Substitutions in a minibinder against ribosomal protein uS8

The target was uS8, a protein of the small ribosomal subunit, from the Patescibacteria group. The site lay in its C-terminal half, across strands, loops and a short helix.

Target sequence: MKNKKTKKKIGNINYPVGDFLTRLKNGSLAGKKTVEVQPSRLIAAVAKVLREENYLEEIREEEKQLVLRMSYRKKEPVITDIKLISKPGLRIYITRDEIEKRRSPSILIVSTPKGVMSSREAIKKGVGGEVIAEIL

The starting binder was a helical miniprotein of 72 residues: DDRELTEEQREELLALAREAYRLVKKYGESDAINMFVHRGLQRIARKHRDDYGFIAQNFVDIFEAVEEAEEQ

In silico complex, binder last:
């Protein structure tokens, strides 16, 4: 019998931004004040978008780490869920028009030719791209 | 807001997810496969006059279930 204690989605070594977002989700659910992550260009870009959208209160650099302070409102985390959309092996795209027609109040993190940005910023800049995640 | 897929939507997304999984497993990730999925999701959303984002998000859940079922 094969004992599978680790799943592909947890601790995916080849998808650092996915692991980062999973740690944010877990930290939010656990009520953590901060989450620390080893930066990459993509992780830093995603963190910046989260800060601009007020899911994070602060981003600090300490040595070779980013220290992300999570936003809370009335003692509840602002991030209530993070859903990874694109995955290693299968990328999910969205056009600007499709972003505009969304009925959900959630924010998408989109990788576009003009940079990594929120769904709100993507609409303003007239671009679509690869959907990295949905933040609730 | 917490609405669910119709049976028809679910069946169509499952078929798309199975084909996407087969293609990725056999050939690896490619722009062609990613675009095949994108067009499939657009077609399903259009057919059902539904929100592309809702369809795509549910597709991801179904694709994960297909991955798990195929890996035992």
């Amino acid at each position: 019998m094969k004992n599978k204690k680790t799943k592909k989605k947890i601790g995916n070594i080849n998808y650092p931004v996915g692991d980062f977002l999973t740690r944010l989700k877990n930290g939010s659910l656990a009520g953590k004040k901060t989450v620390e992550v080893q930066p990459s260009r993509l992780i830093a870009a995603v963190a910046k978008v989260l800060r601009e959208e007020n899911y994070l209160e602060e981003i600090r650099e300490e040595e070779k780490q980013l220290v992300l302070r999570m936003s809370y409102r009335k003692k509840e985390p602002v991030i209530t869920d993070i859903k990874l959309i694109s995955k290693p092996g299968l990328r999910i795209y969205i056009t600007r028009d499709e972003i505009e027609k969304r009925r959900s109040p959630s924010i998408l993190i989109v990788s576009t030719p003009k940079g990594v940005m929120s769904s709100r910023e993507a609409i303003k800049k007239g671009v679509g791209g690869e959907v990295i995640a949905e933040i609730l | 807001d917490d609405r669910e897929l119709t049976e028809e939507q679910r069946e169509e997304l499952l078929a798309l997810a199975r084909e996407a999984y087969r293609l990725v497993k056999k050939y690896g990730e490619s722009d062609a496969i990613n675009m095949f999925v994108h067009r499939g999701l657009q077609r399903i959303a259009r057919k059902h006059r539904d929100d592309y984002g809702f369809i795509a998000q549910n597709f991801v859940d179904i694709f994960e279930a297909v991955e798990e079922a195929e890996e035992q």

All structures and binding outcomes here are model predictions, and experiments might show something different. Each trial made one substitution in the current lead, initially the starting binder, and was compared with it.

Trial 1 was N34D, in the binder's second helix. N34 hydrogen-bonded to the backbone of target R91 and rested against R91 and Y93. With this substitution, the complex was predicted to be less stable. D34 kept those contacts, but binder E29 lost its salt bridge to R91, and binder E64 stopped packing against target K87. A second negative charge near R91 may have disturbed the existing pairing.

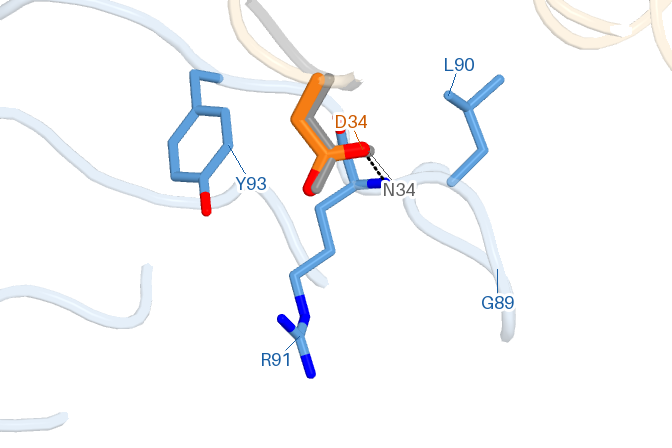
N34D beside target R91 and Y93, with the old side chain gray, the new one orange and target residues blue. Here and below, any dashes link polar atoms that lie close in one sampled model; the discussion ignores those that don't recur across predictions.

Trial 2 was Q42K, further along that helix, where the glutamine hydrogen-bonded to target E98. Predicted binding was much lower. K42 lay against E98 without forming a salt bridge, and the bridges from binder D61 and E64 to target K83 and K87 disappeared. Opposite charges were apparently no replacement for a well-placed hydrogen bond.

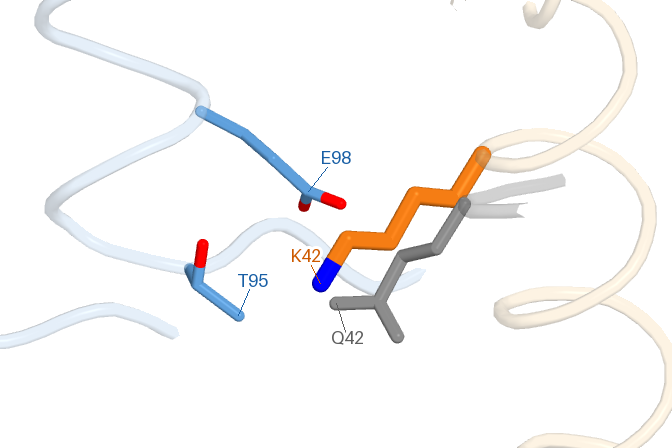
Q42K with target T95 and E98.

Trial 3 was A56G, in the third helix, where the alanine only grazed target I92. The substitution severely compromised predicted affinity, and the model could not place the binder reliably. Glycine makes a helix less stable and offers no side chain to a hydrophobic surface, and either could have mattered.

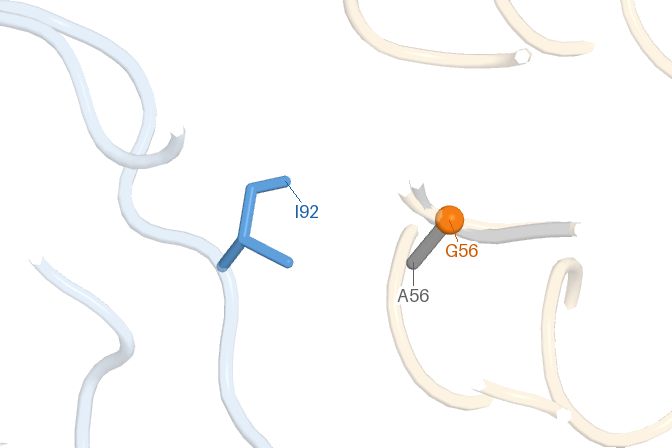
A56G overlaid beside target I92.

Trial 4 was H38F, in the second helix. H38 lay against target Y93 and hydrogen-bonded to target E98. According to the prediction, H38F made the binder better at holding the target. F38 gave up the hydrogen bond but stayed on Y93, while binder Y52 also reached Y93 and binder Y21 and V24 met target I10. A more hydrophobic ring probably suited the tyrosine surface better. This became the current lead.

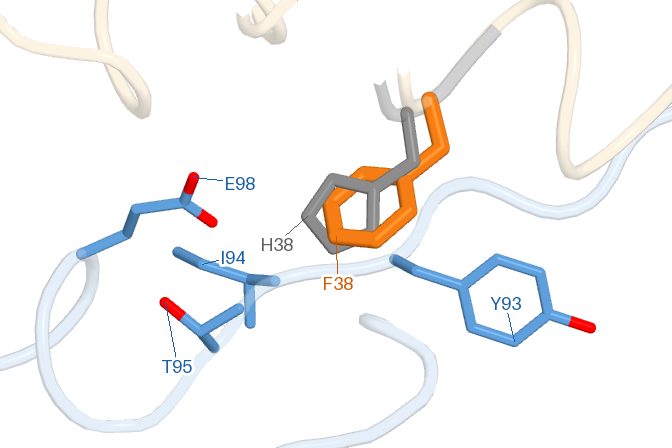
H38F with target Y93, I94, T95 and E98.

Trial 5 was E64Y, replacing a third-helix glutamate that formed a salt bridge with target K87. The model expected binding to fall sharply. Y64 merely packed against K87, and binder D51 lost its hydrogen bond to the backbone of target R103. A bulky, neutral ring may have fitted poorly beside the lysine and unsettled contacts further away.

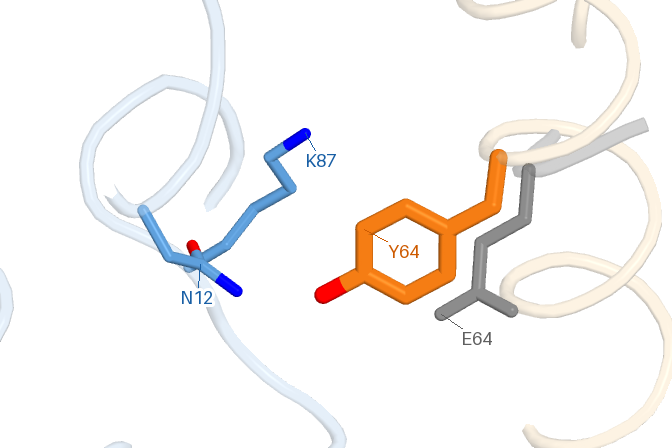
E64Y with target N12 and K87.

Trial 6 was E29M, in the loop before the second helix. E29 sat against target G89 and paired with target R91. The E29M variant lost a great deal of predicted affinity, and no dependable binding arrangement emerged. Methionine cannot balance an arginine's charge, so the salt bridge may have been an important anchor.

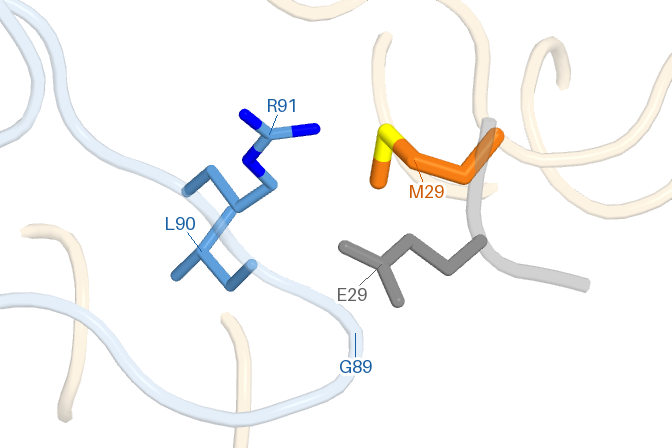
E29M with target G89, L90 and R91.

Trial 7 was Q42R, another replacement of the glutamine that hydrogen-bonded to target E98. With arginine there, the modelled complex was far less stable, and the binder's position was uncertain. Together with Q42K, this suggested that a long, positive side chain did not suit the spot, perhaps because of its length or the target's many positive charges nearby.

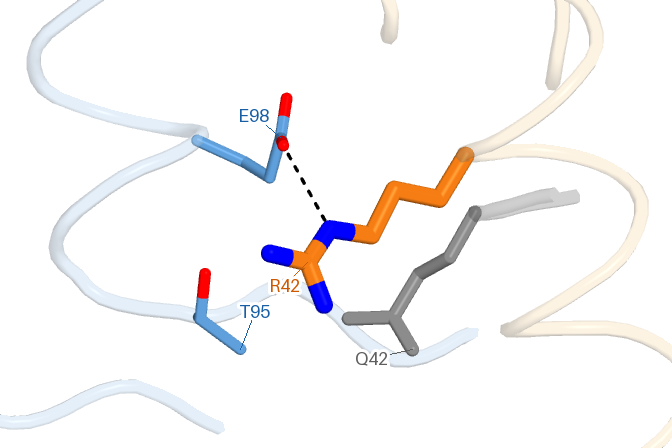
Q42R with target T95 and E98.

Trial 8 was Y52H, near the start of the third helix. Y52 hydrogen-bonded to the backbone of target Y93 and packed against Y93, I94 and E98. For Y52H, computed binding was far lower, with no trustworthy placement on the target. The shorter, more polar histidine probably could not both cover that surface and reach the backbone.

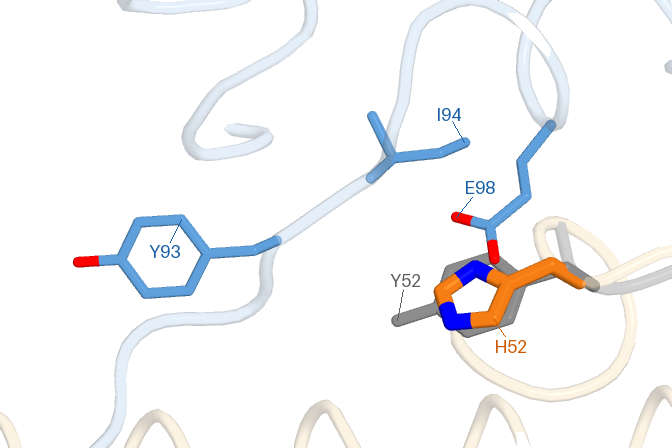
Y52H with target Y93, I94 and E98.

Trial 9 was Q57K, also in the third helix. Q57 leaned on target K83 and hydrogen-bonded to target E134. The substitution boosted predicted affinity. K57 stayed against K83, lay along E134 and formed a salt bridge with it. The charge pairing or the added packing could have supplied the gain. The current lead now carried H38F+Q57K.

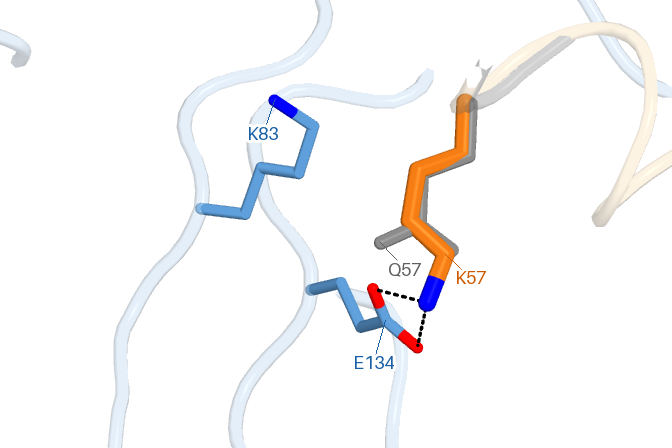
Q57K with target K83 and E134.

Trial 10 was L41V, at a second-helix leucine that made only glancing contact with target I92. According to the prediction, L41V left the binder much worse at holding the target, and the model settled on no convincing complex. So light a contact did not explain this. Valine is shorter and less comfortable in helices, so the binder's own packing may have suffered.

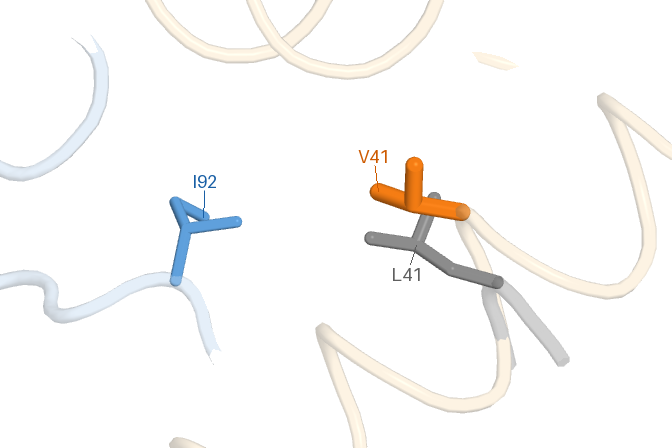
L41V beside target I92.

Trial 11 was K57L, replacing the lysine that touched target K83 and E134 and formed a salt bridge with the latter. The model expected binding to hold. L57 packed against target I85 and E134, and its backbone hydrogen-bonded to K83. These contacts seemingly made up for the lost bridge, so a positive charge was not essential here. The current lead kept K57.

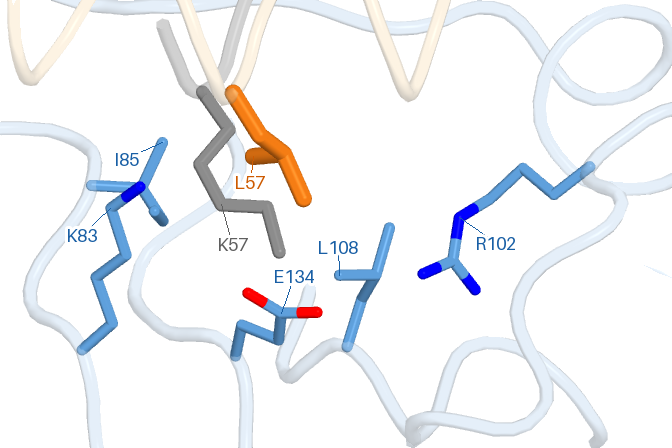
K57L with target K83, I85 and E134.

Trial 12 was E68D, near the binder's C-terminus, where the glutamate had no lasting contact with the target. The variant kept about the same predicted affinity and was not carried forward. D68 made no lasting contact either, although binder E64 lost its salt bridge to target K87. That bridge thus looked dispensable, and its loss alone probably did not explain E64Y.

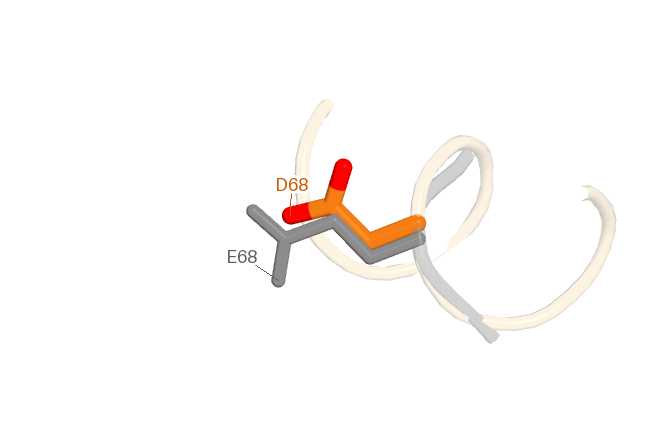
E68D, with no target residue near enough to be drawn.

Trial 13 was V37N, at a second-helix valine resting on target L90. With asparagine there, the complex was predicted to be about as stable as before. N37 hardly reached L90, but binder E29 gained a hydrogen bond to the backbone of target G89, possibly offsetting the lost packing. The current lead kept V37.

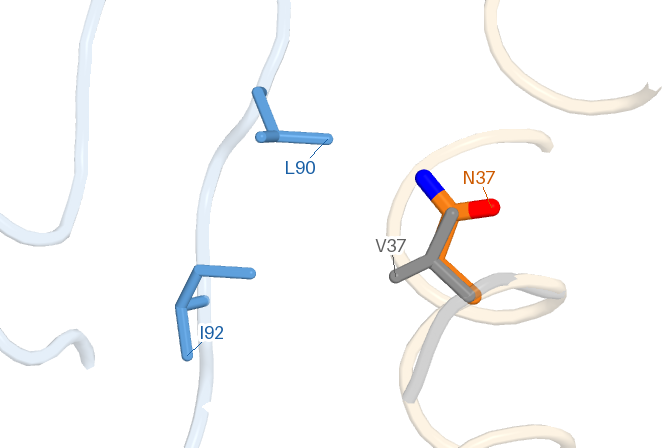
V37N with target L90 and I92.

Trial 14 was E67I, late in the third helix, where the glutamate just brushed target I10. Predicted binding was steady. I67 packed against I10, binder V24 touched target G89, and binder E71 hydrogen-bonded to the backbone of target I10 and G11. Why these additions brought no clear gain was not evident from the contacts. E67 stayed.

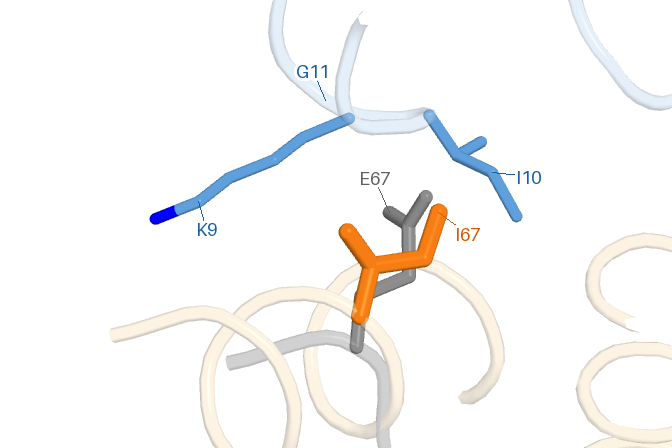
E67I with target K9, I10 and G11.

Trial 15 was A56M, at the third-helix alanine that only just reached target I92. The substitution raised predicted affinity. M56 packed against target I85, I92 and V131, so its long, flexible side chain likely filled hydrophobic space that alanine left empty. That reading also fitted the poor result with glycine. A56M joined the current lead.

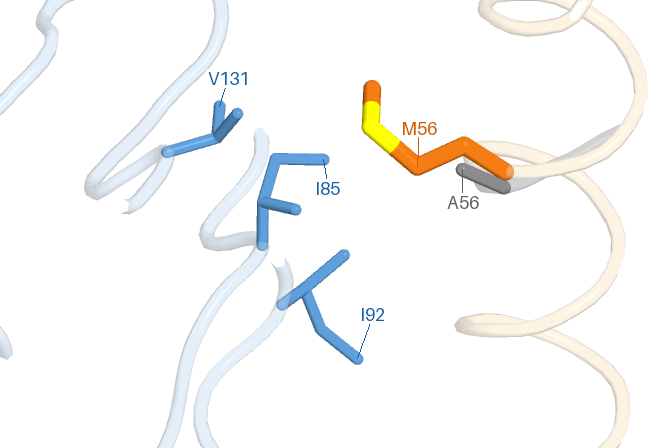
A56M with target I85, I92 and V131.

Trial 16 was N34E, replacing the asparagine that hydrogen-bonded to the backbone of target R91 and lay against R91 and Y93. According to the prediction, N34E made the binder far worse at holding the target. The binder shifted, and E34 formed a salt bridge with target R73 instead. Binder V37 left target L90, Y52 stopped packing on target Y93, and D51 lost its bond to target R103. As with N34D, negative charge seemed unwelcome, and the extra length may have made matters worse. N34 stayed.

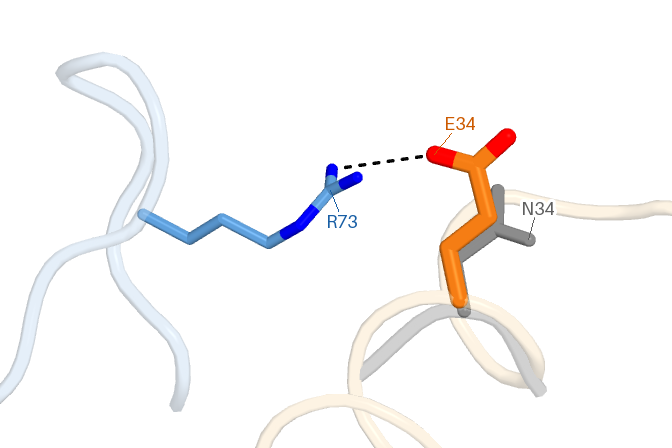
N34E beside target R73, with the old and new binders superimposed.

The best design overall carried H38F+A56M+Q57K. It was predicted to bind far better than the starting binder, and the model was confident about its interface.

Final sequence: DDRELTEEQREELLALAREAYRLVKKYGESDAINMFVFRGLQRIARKHRDDYGFIMKNFVDIFEAVEEAEEQ

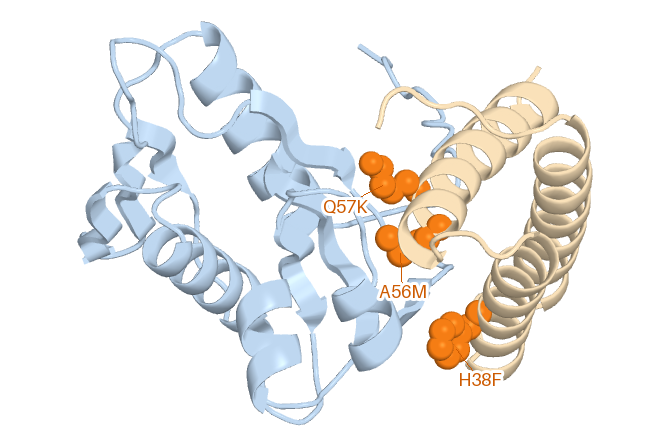
The final complex, with the target pale blue, the binder pale orange and the side chains that differ from the start as orange spheres.

For this target, the predictions favored a hydrophobic center with well-placed polar groups around it. In the binder, that meant a long nonpolar residue at 56 against target I85, I92 and V131, phenylalanine at 38 against target Y93, and tyrosine at 52, which combined packing with a backbone hydrogen bond. Binder F59, V60 and F63 covered target I85, L90 and I92 between them, but were never varied. Leucine was preferred to valine at 41, despite its slight contact.

Around that center, the predictions favored glutamate at binder position 29 for target R91, and neutral amides at 34 and 42 for the R91 backbone and E98. Lysine and leucine served about equally at 57, beside target E134. In the final model, binder D51 bonded to the backbone of target R103, D61 paired with target K83, and E67 had taken over from E64 as the partner of target K87. Binder positions 37, 67 and 68 tolerated the substitutions tried.

The predictions argued against acids at 34, long positive side chains at 42, glycine at 56 and tyrosine at 64, and against removing the charge at 29 or shrinking the ring at 52. A nearby opposite charge on the target was not, by itself, a good reason to add a charge to the binder.